# Designing a minibinder for a bacterial thioredoxin

The target is a thioredoxin from Pseudomonadota, and the sequence used here may be a single domain of the full protein. The site lies toward its C-terminal end, where beta strands and a short loop sit beside a helix.

Target sequence: MADTSVPDFFQRFPMERVTTGELDAELARDDDRIVILFLWGRDCPNCDIAKRQILLTPERFAWPEVRWLHDNVYDDPKMATRFGLHGIPALFVFHRGKKLGRITSWPGADAFVDAVNRQIAATGATA

Starting design, a minibinder of 63 residues: MKIYVRLIKNGDKVFLEINEKSGYEYELIPINVDPDDEEEVRRLLEYVRKKYPGYEVIYIPPQ

The two are predicted to dock like this:
Amino acid sequence: MADTSVPDFFQRFPMERVTTGELDAELARDDDRIVILFLWGRDCPNCDIAKRQILLTPERFAWPEVRWLHDNVYDDPKMATRFGLHGIPALFVFHRGKKLGRITSWPGADAFVDAVNRQIAATGATA
Amino acid sequence: MKIYVRLIKNGDKVFLEINEKSGYEYELIPINVDPDDEEEVRRLLEYVRKKYPGYEVIYIPPQ
Repeated sequence: MADTSVPDFFQRFPMERVTTGELDAELARDDDRIVILFLWGRDCPNCDIAKRQILLTPERFAWPEVRWLHDNVYDDPKMATRFGLHGIPALFVFHRGKKLGRITSWPGADAFVDAVNRQIAATGATA
Repeated sequence: MKIYVRLIKNGDKVFLEINEKSGYEYELIPINVDPDDEEEVRRLLEYVRKKYPGYEVIYIPPQ
């Protein structure tokens, strides 16, 4: 598993790991937060950029209105099939079990934060 | 129903943002479109109109 250049990322910025088989139950929870599902894997320079930018300013990505999930799609390829992925990183956004949309590749920290803030405002999600 | 379309520059990369007012149709994806090329933008907007039939497509030019 020498497939990450950002060591201990998930210890330094915790996200809940979820497999394809677990995803429906996790999205069905009675939780008003926005769910962001971060799909990543090995040999992914844009995944590494995303992780590094998150670690540079982690407070910008730690919304109380957001629940972070993640999955390594090389270890769980059914997740890539489920979402019809053509590349990683891919971040899927949900609220109350409904898919709101996706952010693919990595658009940079500012654009990503603006996008999530718009989703929080539009949905009225609360912590 | 309205869909707002923006092209967002980040360095030398361009991203397409599609945002429906209620937040239930949202995409932010990389795209190979020159925002200063009127024909490329026109073709993009035709594609978006076909993808989202029944929506009024509103293009917000980059600043």

Every structure and binding outcome here is a computational prediction, and none comes from an experiment. A script picks the replacements, and each candidate is built from and compared with the best design so far, called the template. Replacements always refer to the binder.

## The binder's sheet and its edge

The starting design has no reliably modelled position on the target, so its residues have no dependable contacts. The first candidate carries Glu25Arg, which reverses a charge in a binder loop. It is predicted to bind about as well as the template. The placement remains uncertain, and the replacement is not kept.

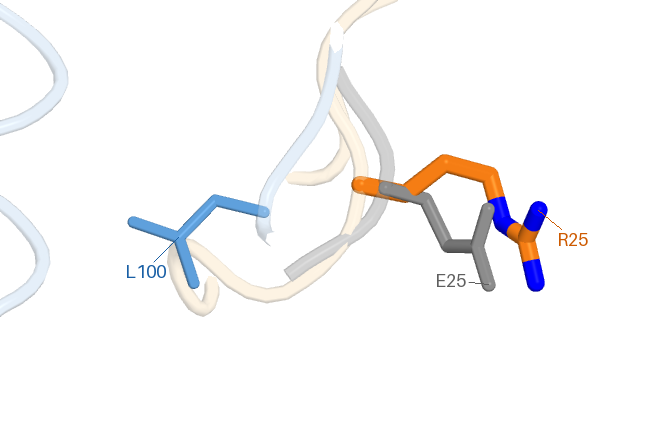
Glu25Arg near target Leu100, with the old side chain in gray, the new one in orange and target residues in blue. Here and below, any dashes link polar atoms that lie close in one sampled model; the text follows the consensus of the predictions, so the two can differ.

The next candidate combines Arg6Glu, Phe15Ile and Glu27Asp, on the binder's first, second and third strands, with Lys51Arg in its helix. None of the old residues has a known partner. Predicted binding is weaker, and with no settled complex to inspect, the cause is unclear.

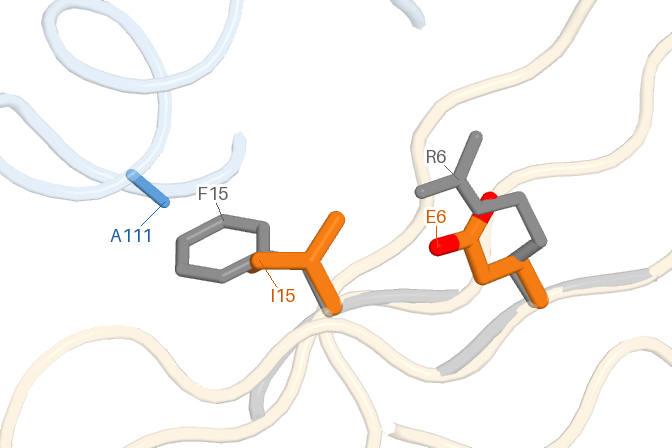
Phe15Ile and Arg6Glu with target Ala111, the old binder overlaid on the new pose.

Another set pairs Arg6Trp on the first strand with Ser22Ile and Tyr24Gln in the loop and Tyr26His on the third strand, again at positions without established contacts. This candidate is predicted to bind more weakly. It finds no definite position either, so the loss cannot be traced to any one change.

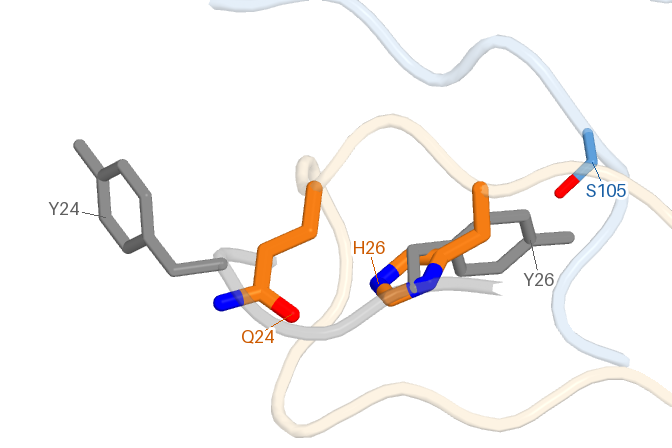
Tyr26His and Tyr24Gln with target Ser105, the old binder overlaid on the new pose.

Phe15Val comes next, along with Tyr26Thr, Glu27Trp and Leu28Trp, which rewrite a still unplaced stretch of the third strand. The prediction is for weaker binding. Tryptophans offer plenty of hydrophobic surface, but no trustworthy interface forms here, and the template stays.

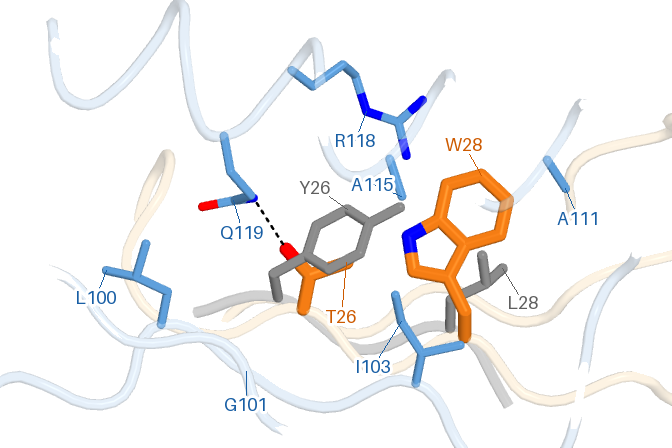
Leu28Trp and Tyr26Thr with target Leu100, Gly101, Ile103, Ala111, Ala115, Arg118 and Gln119.

Glu27Tyr, on its own, swaps an acid with no defined partner for an aromatic ring. Predicted binding is essentially unchanged. The model does now place the binder, with Tyr27 lying against target Arg102, a common pairing of side chains. That brings no clear advantage, and Glu27 remains.

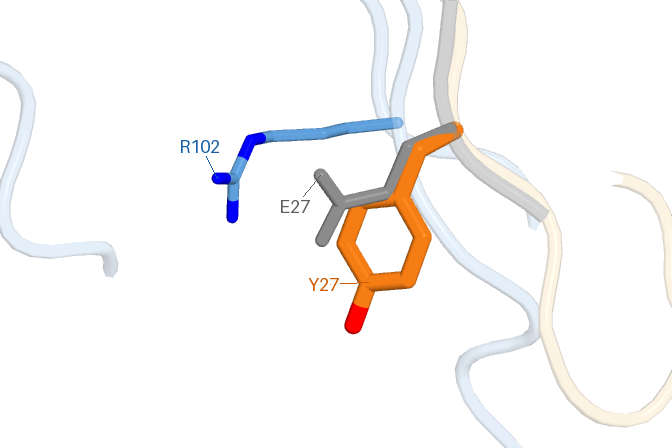
Glu27Tyr beside target Arg102.

Leu28Ile changes only the branching of a third-strand side chain that has no reliable contact in the template. The candidate is predicted to bind more tightly and becomes the new template. The backbone of Ile28 hydrogen-bonds to the backbone of target Arg102 and Thr104, while its side chain rests on Ile103 and Pro107. Binder Tyr26 continues the backbone pairing, so the third strand extends the target's sheet.

Leucine has the same backbone groups, so the gain probably comes from shape. Isoleucine branches close to the backbone and favors an extended strand, and it may also fit this hydrophobic patch better.

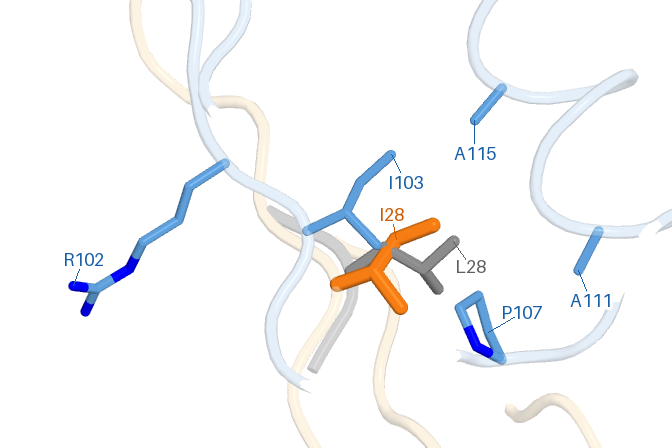
Leu28Ile with target Arg102, Ile103, Pro107, Ala111 and Ala115.

## Around the paired strands

The following candidate carries Asn10Ile, Phe15Gln, Glu25Ala and Tyr26Met. In the template, Asn10 touches target Pro107 and hydrogen-bonds to its backbone, Phe15 leans on Trp106 and Pro107, and Glu25 grazes Leu100. Tyr26 pairs with the backbone of Leu100 and Arg102 and contacts Gly101, Ile103, Ala115 and Gln119.

This combination is predicted to bind far more weakly, and the binder loses its defined position. Giving up both aromatic rings and the asparagine's hydrogen bond plausibly removes too much support, although the individual effects cannot be separated.

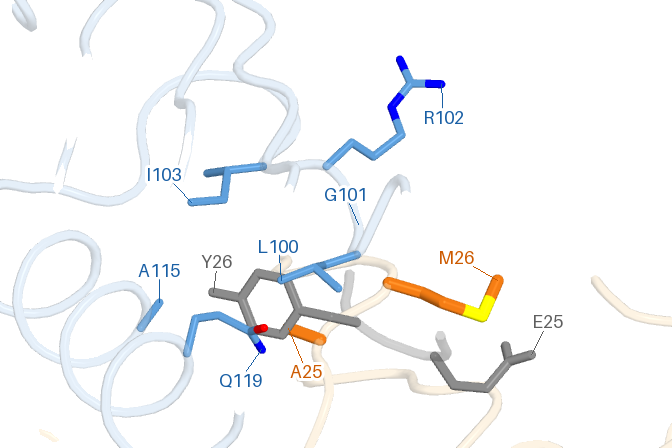
Tyr26Met and Glu25Ala with target Leu100, Gly101, Arg102, Ile103, Ala115 and Gln119.

Asn10Tyr, Phe15Val, Tyr24Lys and Tyr26Phe revisit much of the same surface. Asn10 and Phe15 start on the target's Pro107 loop, Tyr24 against its Lys98, and Tyr26 between its strand and helix. Tighter binding is predicted, and all four replacements pass into the template.

The binder shifts on the target. Tyr10 lies against Asp110, Ala111 and Asp114 of the helix and hydrogen-bonds to Asp114. Phe26 keeps the backbone pairing and nestles against Val93, Leu100, Gly101, Arg102 and Gln119. Val15 only brushes Pro107 and Ala111, and Lys24 only brushes Leu100.

Elsewhere, binder Glu25 gains a salt bridge to Lys99 and closer contact with Leu100, and Ile28 reaches Ala115. Binder Arg6, Ile8 and Pro30 let go of Arg118, Ala111 and Thr104, respectively. The new hold on the helix and a more hydrophobic ring at position 26 could both help, but the gain belongs to the set.

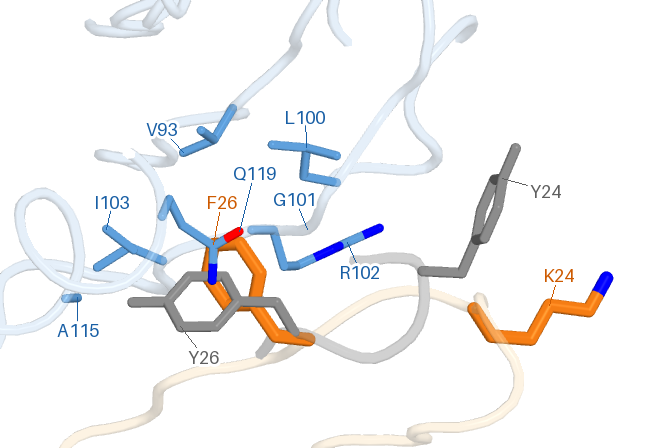
Tyr26Phe and Tyr24Lys with target Val93, Leu100, Gly101, Arg102, Ile103, Ala115 and Gln119.

Lys51Ser shortens a residue in the binder's helix that has no lasting contact with the target. The candidate is predicted to bind much like the template. Ser51 makes no steady contact either, which probably explains the indifference, and the lysine stays.

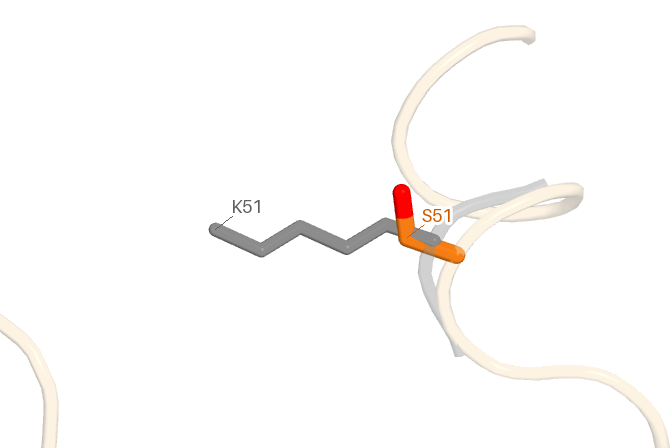
Lys51Ser, with no target residue near enough to be drawn.

Tyr10Arg, Gly23Pro, Phe26Gln and Pro30Ala are then tried together. Tyr10 holds the target's helix, Phe26 sits by Val93 and the paired strand, Pro30 touches Ser105 and Pro107, and Gly23 has no regular partner. Predicted binding falls sharply, leaving no dependable placement. Losing both rings is a likely cause, though proline in place of a flexible glycine could also strain the binder's loop.

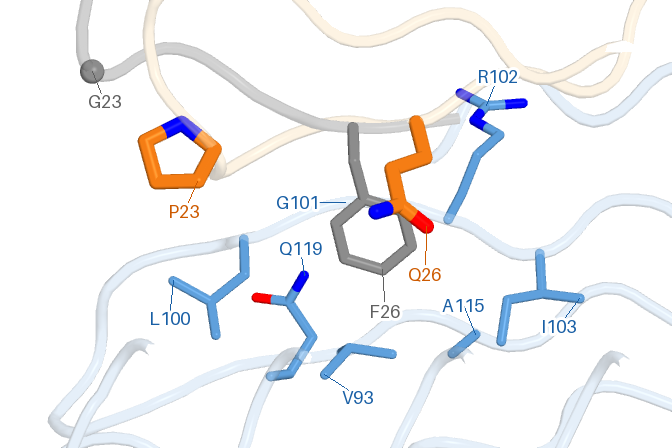
Phe26Gln and Gly23Pro, overlaid on the template's pose, with target Val93, Leu100, Gly101, Arg102, Ile103, Ala115 and Gln119.

## Facing the target's helix

Tyr10Val alters just the residue that covers target Asp110, Ala111 and Asp114 and hydrogen-bonds to the last of these. It is predicted to bind much more weakly, and the complex becomes uncertain. Valine is short and has no hydroxyl, so it probably can neither span this stretch of helix nor engage the aspartate.

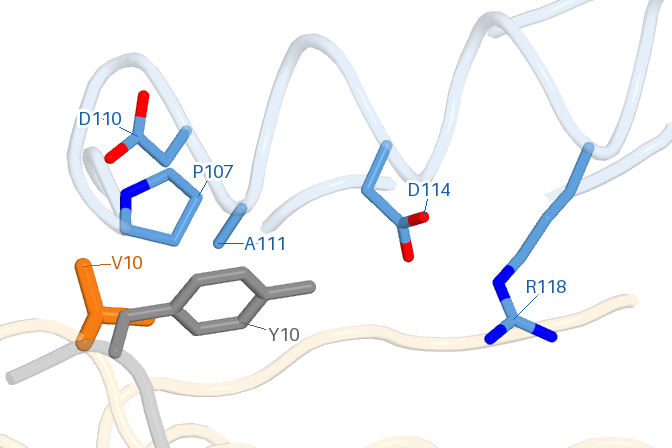
Tyr10Val with target Pro107, Asp110, Ala111, Asp114 and Arg118.

Tyr10Lys offers a positive charge to the same acidic patch, in place of the tyrosine's ring and hydrogen bond. Binding is expected to be far weaker, again with no settled position. A flexible lysine apparently cannot substitute for a broad, rigid ring, even with aspartates nearby.

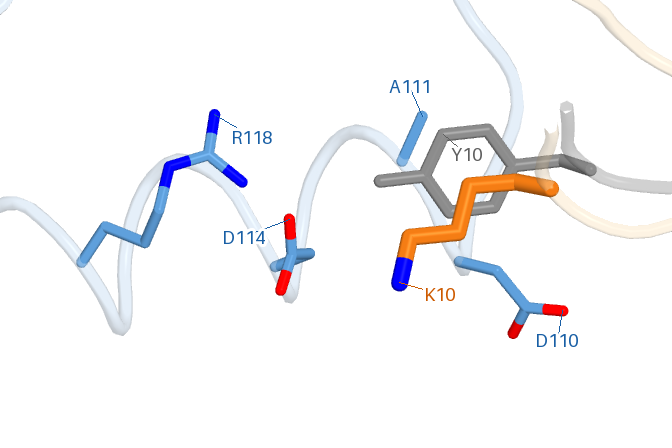
Tyr10Lys with target Asp110, Ala111, Asp114 and Arg118.

The next candidate combines Ile8Val, Tyr10Phe, Glu25Gln and Phe26His. Ile8 has no steady contact, but Tyr10 bonds to target Asp114, Glu25 forms the salt bridge to Lys99, and Phe26 lies against Val93 and its neighbors. The result is a large drop in predicted binding and no reliable pose. The set removes a hydroxyl and a charge and makes the ring at position 26 more polar, so it cannot tell us whether phenylalanine alone would serve at position 10.

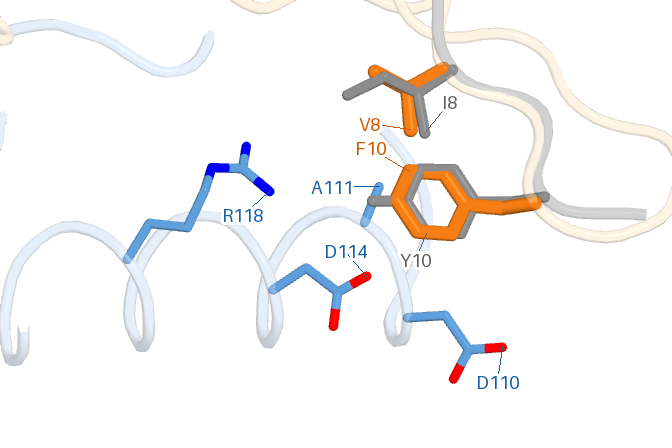
Tyr10Phe and Ile8Val, overlaid on the template's pose, with target Asp110, Ala111, Asp114 and Arg118.

## Between the target's strand and helix

Phe26Lys puts a charged chain where the ring meets target Val93, Leu100, Gly101, Arg102 and Gln119. This candidate is predicted to bind far more weakly, and the model can no longer place it with confidence. The largely nonpolar recess probably suits a flat hydrophobic group much better than a charge that must shed water to enter.

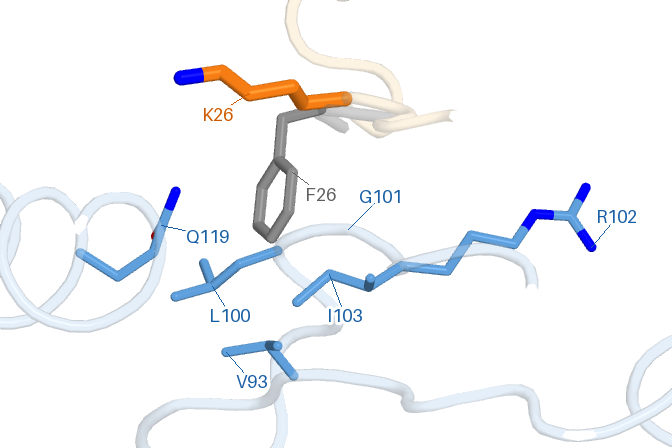
Phe26Lys with target Val93, Leu100, Gly101, Arg102, Ile103 and Gln119.

Phe26Glu brings the opposite charge to those same contacts. Predicted binding is again much weaker, with no defined complex. Since both charges fare badly, the likely problem is losing the ring and burying a charge of either sign.

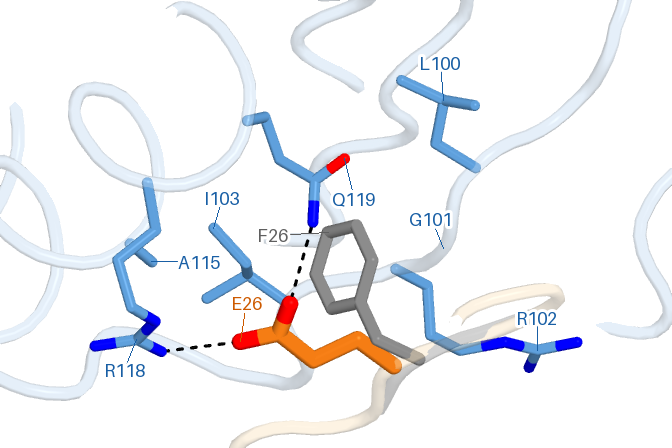
Phe26Glu with target Leu100, Gly101, Arg102, Ile103, Ala115, Arg118 and Gln119.

Glu17Asp, Phe26Trp, Glu27Asp and Ile28Tyr shorten two acids and enlarge two hydrophobic residues. In the template, Glu17 forms a salt bridge with target Arg118, Phe26 fills its recess, Glu27 rests on Arg102, and Ile28 touches Ile103, Pro107 and Ala115. The candidate is predicted to bind much more weakly.

Yet the modelled interface looks well connected. Asp17 keeps its salt bridge, Asp27 forms one with Arg102, and the strands stay paired. Trp26 adds contact with Ile103 and hydrogen bonds to Gln119 and the backbone of Leu100, while Tyr28 trades Pro107 for Ala111. Binder Glu25 does slip off Leu100, and Lys51 comes close to the like-charged Arg102. The larger rings may fit poorly, but the contacts do not account for so large a loss.

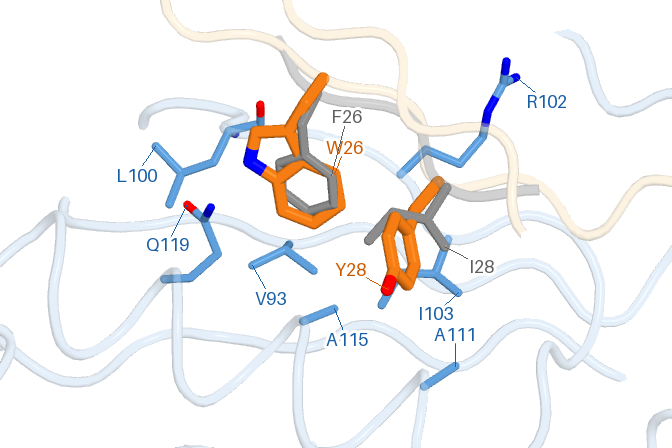
Phe26Trp and Ile28Tyr with target Val93, Leu100, Arg102, Ile103, Ala111, Ala115 and Gln119.

Phe26Ser puts a small polar group in place of the ring that lies between target Val93 and Gln119. Far weaker binding is predicted. Ser26 still hydrogen-bonds through its backbone to Leu100 and Arg102, but the side-chain packing is gone. This suggests that strand pairing needs the support of a filled recess.

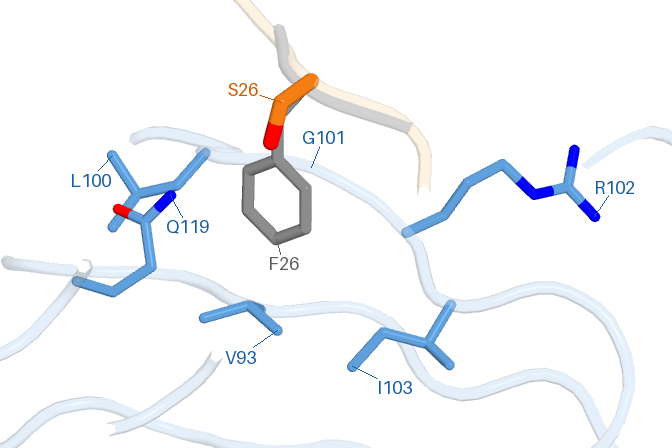
Phe26Ser with target Val93, Leu100, Gly101, Arg102, Ile103 and Gln119.

## Along the third strand

Tyr10Asn, Gly23Ala, Phe26Ile and Ile28Ala arrive together. Gly23 has no steady partner, whereas Tyr10 meets the target's helix, Phe26 the recess by Val93, and Ile28 the patch around Ile103. Predicted binding drops steeply, and the placement becomes unreliable. Shrinking three interface side chains at once probably costs too much packing. Asn10 was compatible with the earlier pose, so its effect may depend on its neighbors.

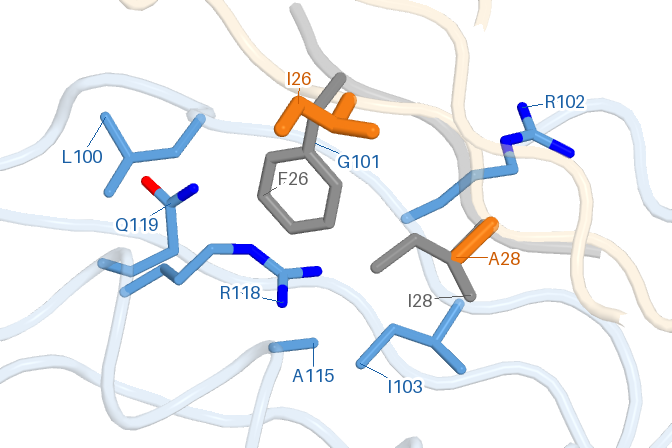
Phe26Ile and Ile28Ala, overlaid on the template's pose, with target Leu100, Gly101, Arg102, Ile103, Ala115, Arg118 and Gln119.

Ile29Met changes a third-strand residue that only skims target Thr104. The candidate is predicted to bind more tightly and becomes the template. Met29 itself still makes only glancing contact with Thr104. Nearby, binder Val15 settles onto Pro107 and Pro30 gains Trp106, while Ile28 loses Ala115. A small adjustment toward the target's loop may be responsible, since methionine's own contacts do not explain the gain.

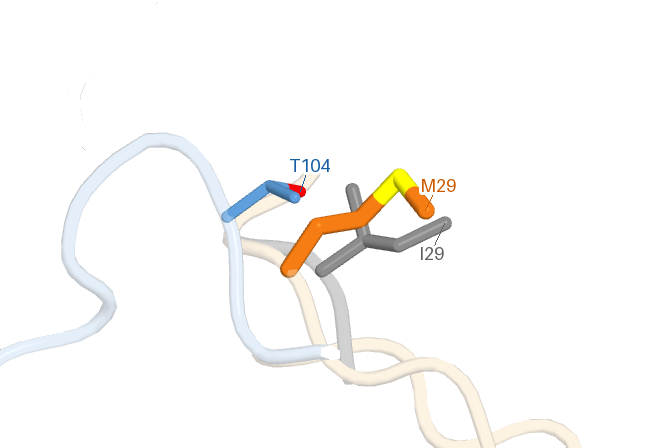
Ile29Met beside target Thr104.

## What this target wants from a binder

That last candidate is the best design overall. It carries Asn10Tyr, Phe15Val, Tyr24Lys, Tyr26Phe, Leu28Ile and Ile29Met, has a confidently modelled interface, and is predicted to bind far more tightly than the starting design.

Final design: MKIYVRLIKYGDKVVLEINEKSGKEFEIMPINVDPDDEEEVRRLLEYVRKKYPGYEVIYIPPQ

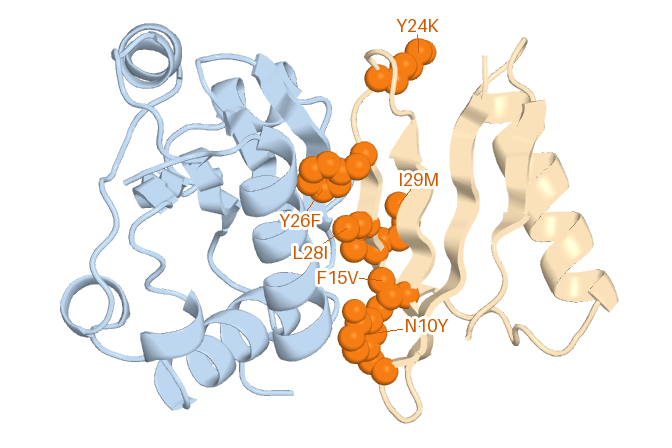
The final complex, with the target in pale blue, the binder in pale orange and side chains that differ from the start as orange spheres.

The predictions favor a binder strand that pairs with the target's backbone at Leu100, Arg102 and Thr104, supported by well-fitted hydrophobic side chains. At binder position 26 they favor phenylalanine, in the recess by target Val93 and Gln119. At position 28 they favor isoleucine, against Ile103 and Pro107. At position 10 they favor tyrosine, which lies along the target's helix and hydrogen-bonds to Asp114.

Around this core, binder Val15 and Pro30 cover the target's Pro107 loop, and methionine is preferred to isoleucine at position 29. Acidic residues complement the target's basic rim, with Glu17 bridging to Arg118, Glu25 bridging to Lys99 and Arg102, and Glu27 resting on Arg102. The value of these salt bridges is not tested separately.

The predictions argue against a charged or very small side chain at position 26, and against valine or lysine at position 10. They also give no support to simply adding bulk, since the candidate with larger rings at both 26 and 28, among other changes, fares much worse despite its new hydrogen bonds.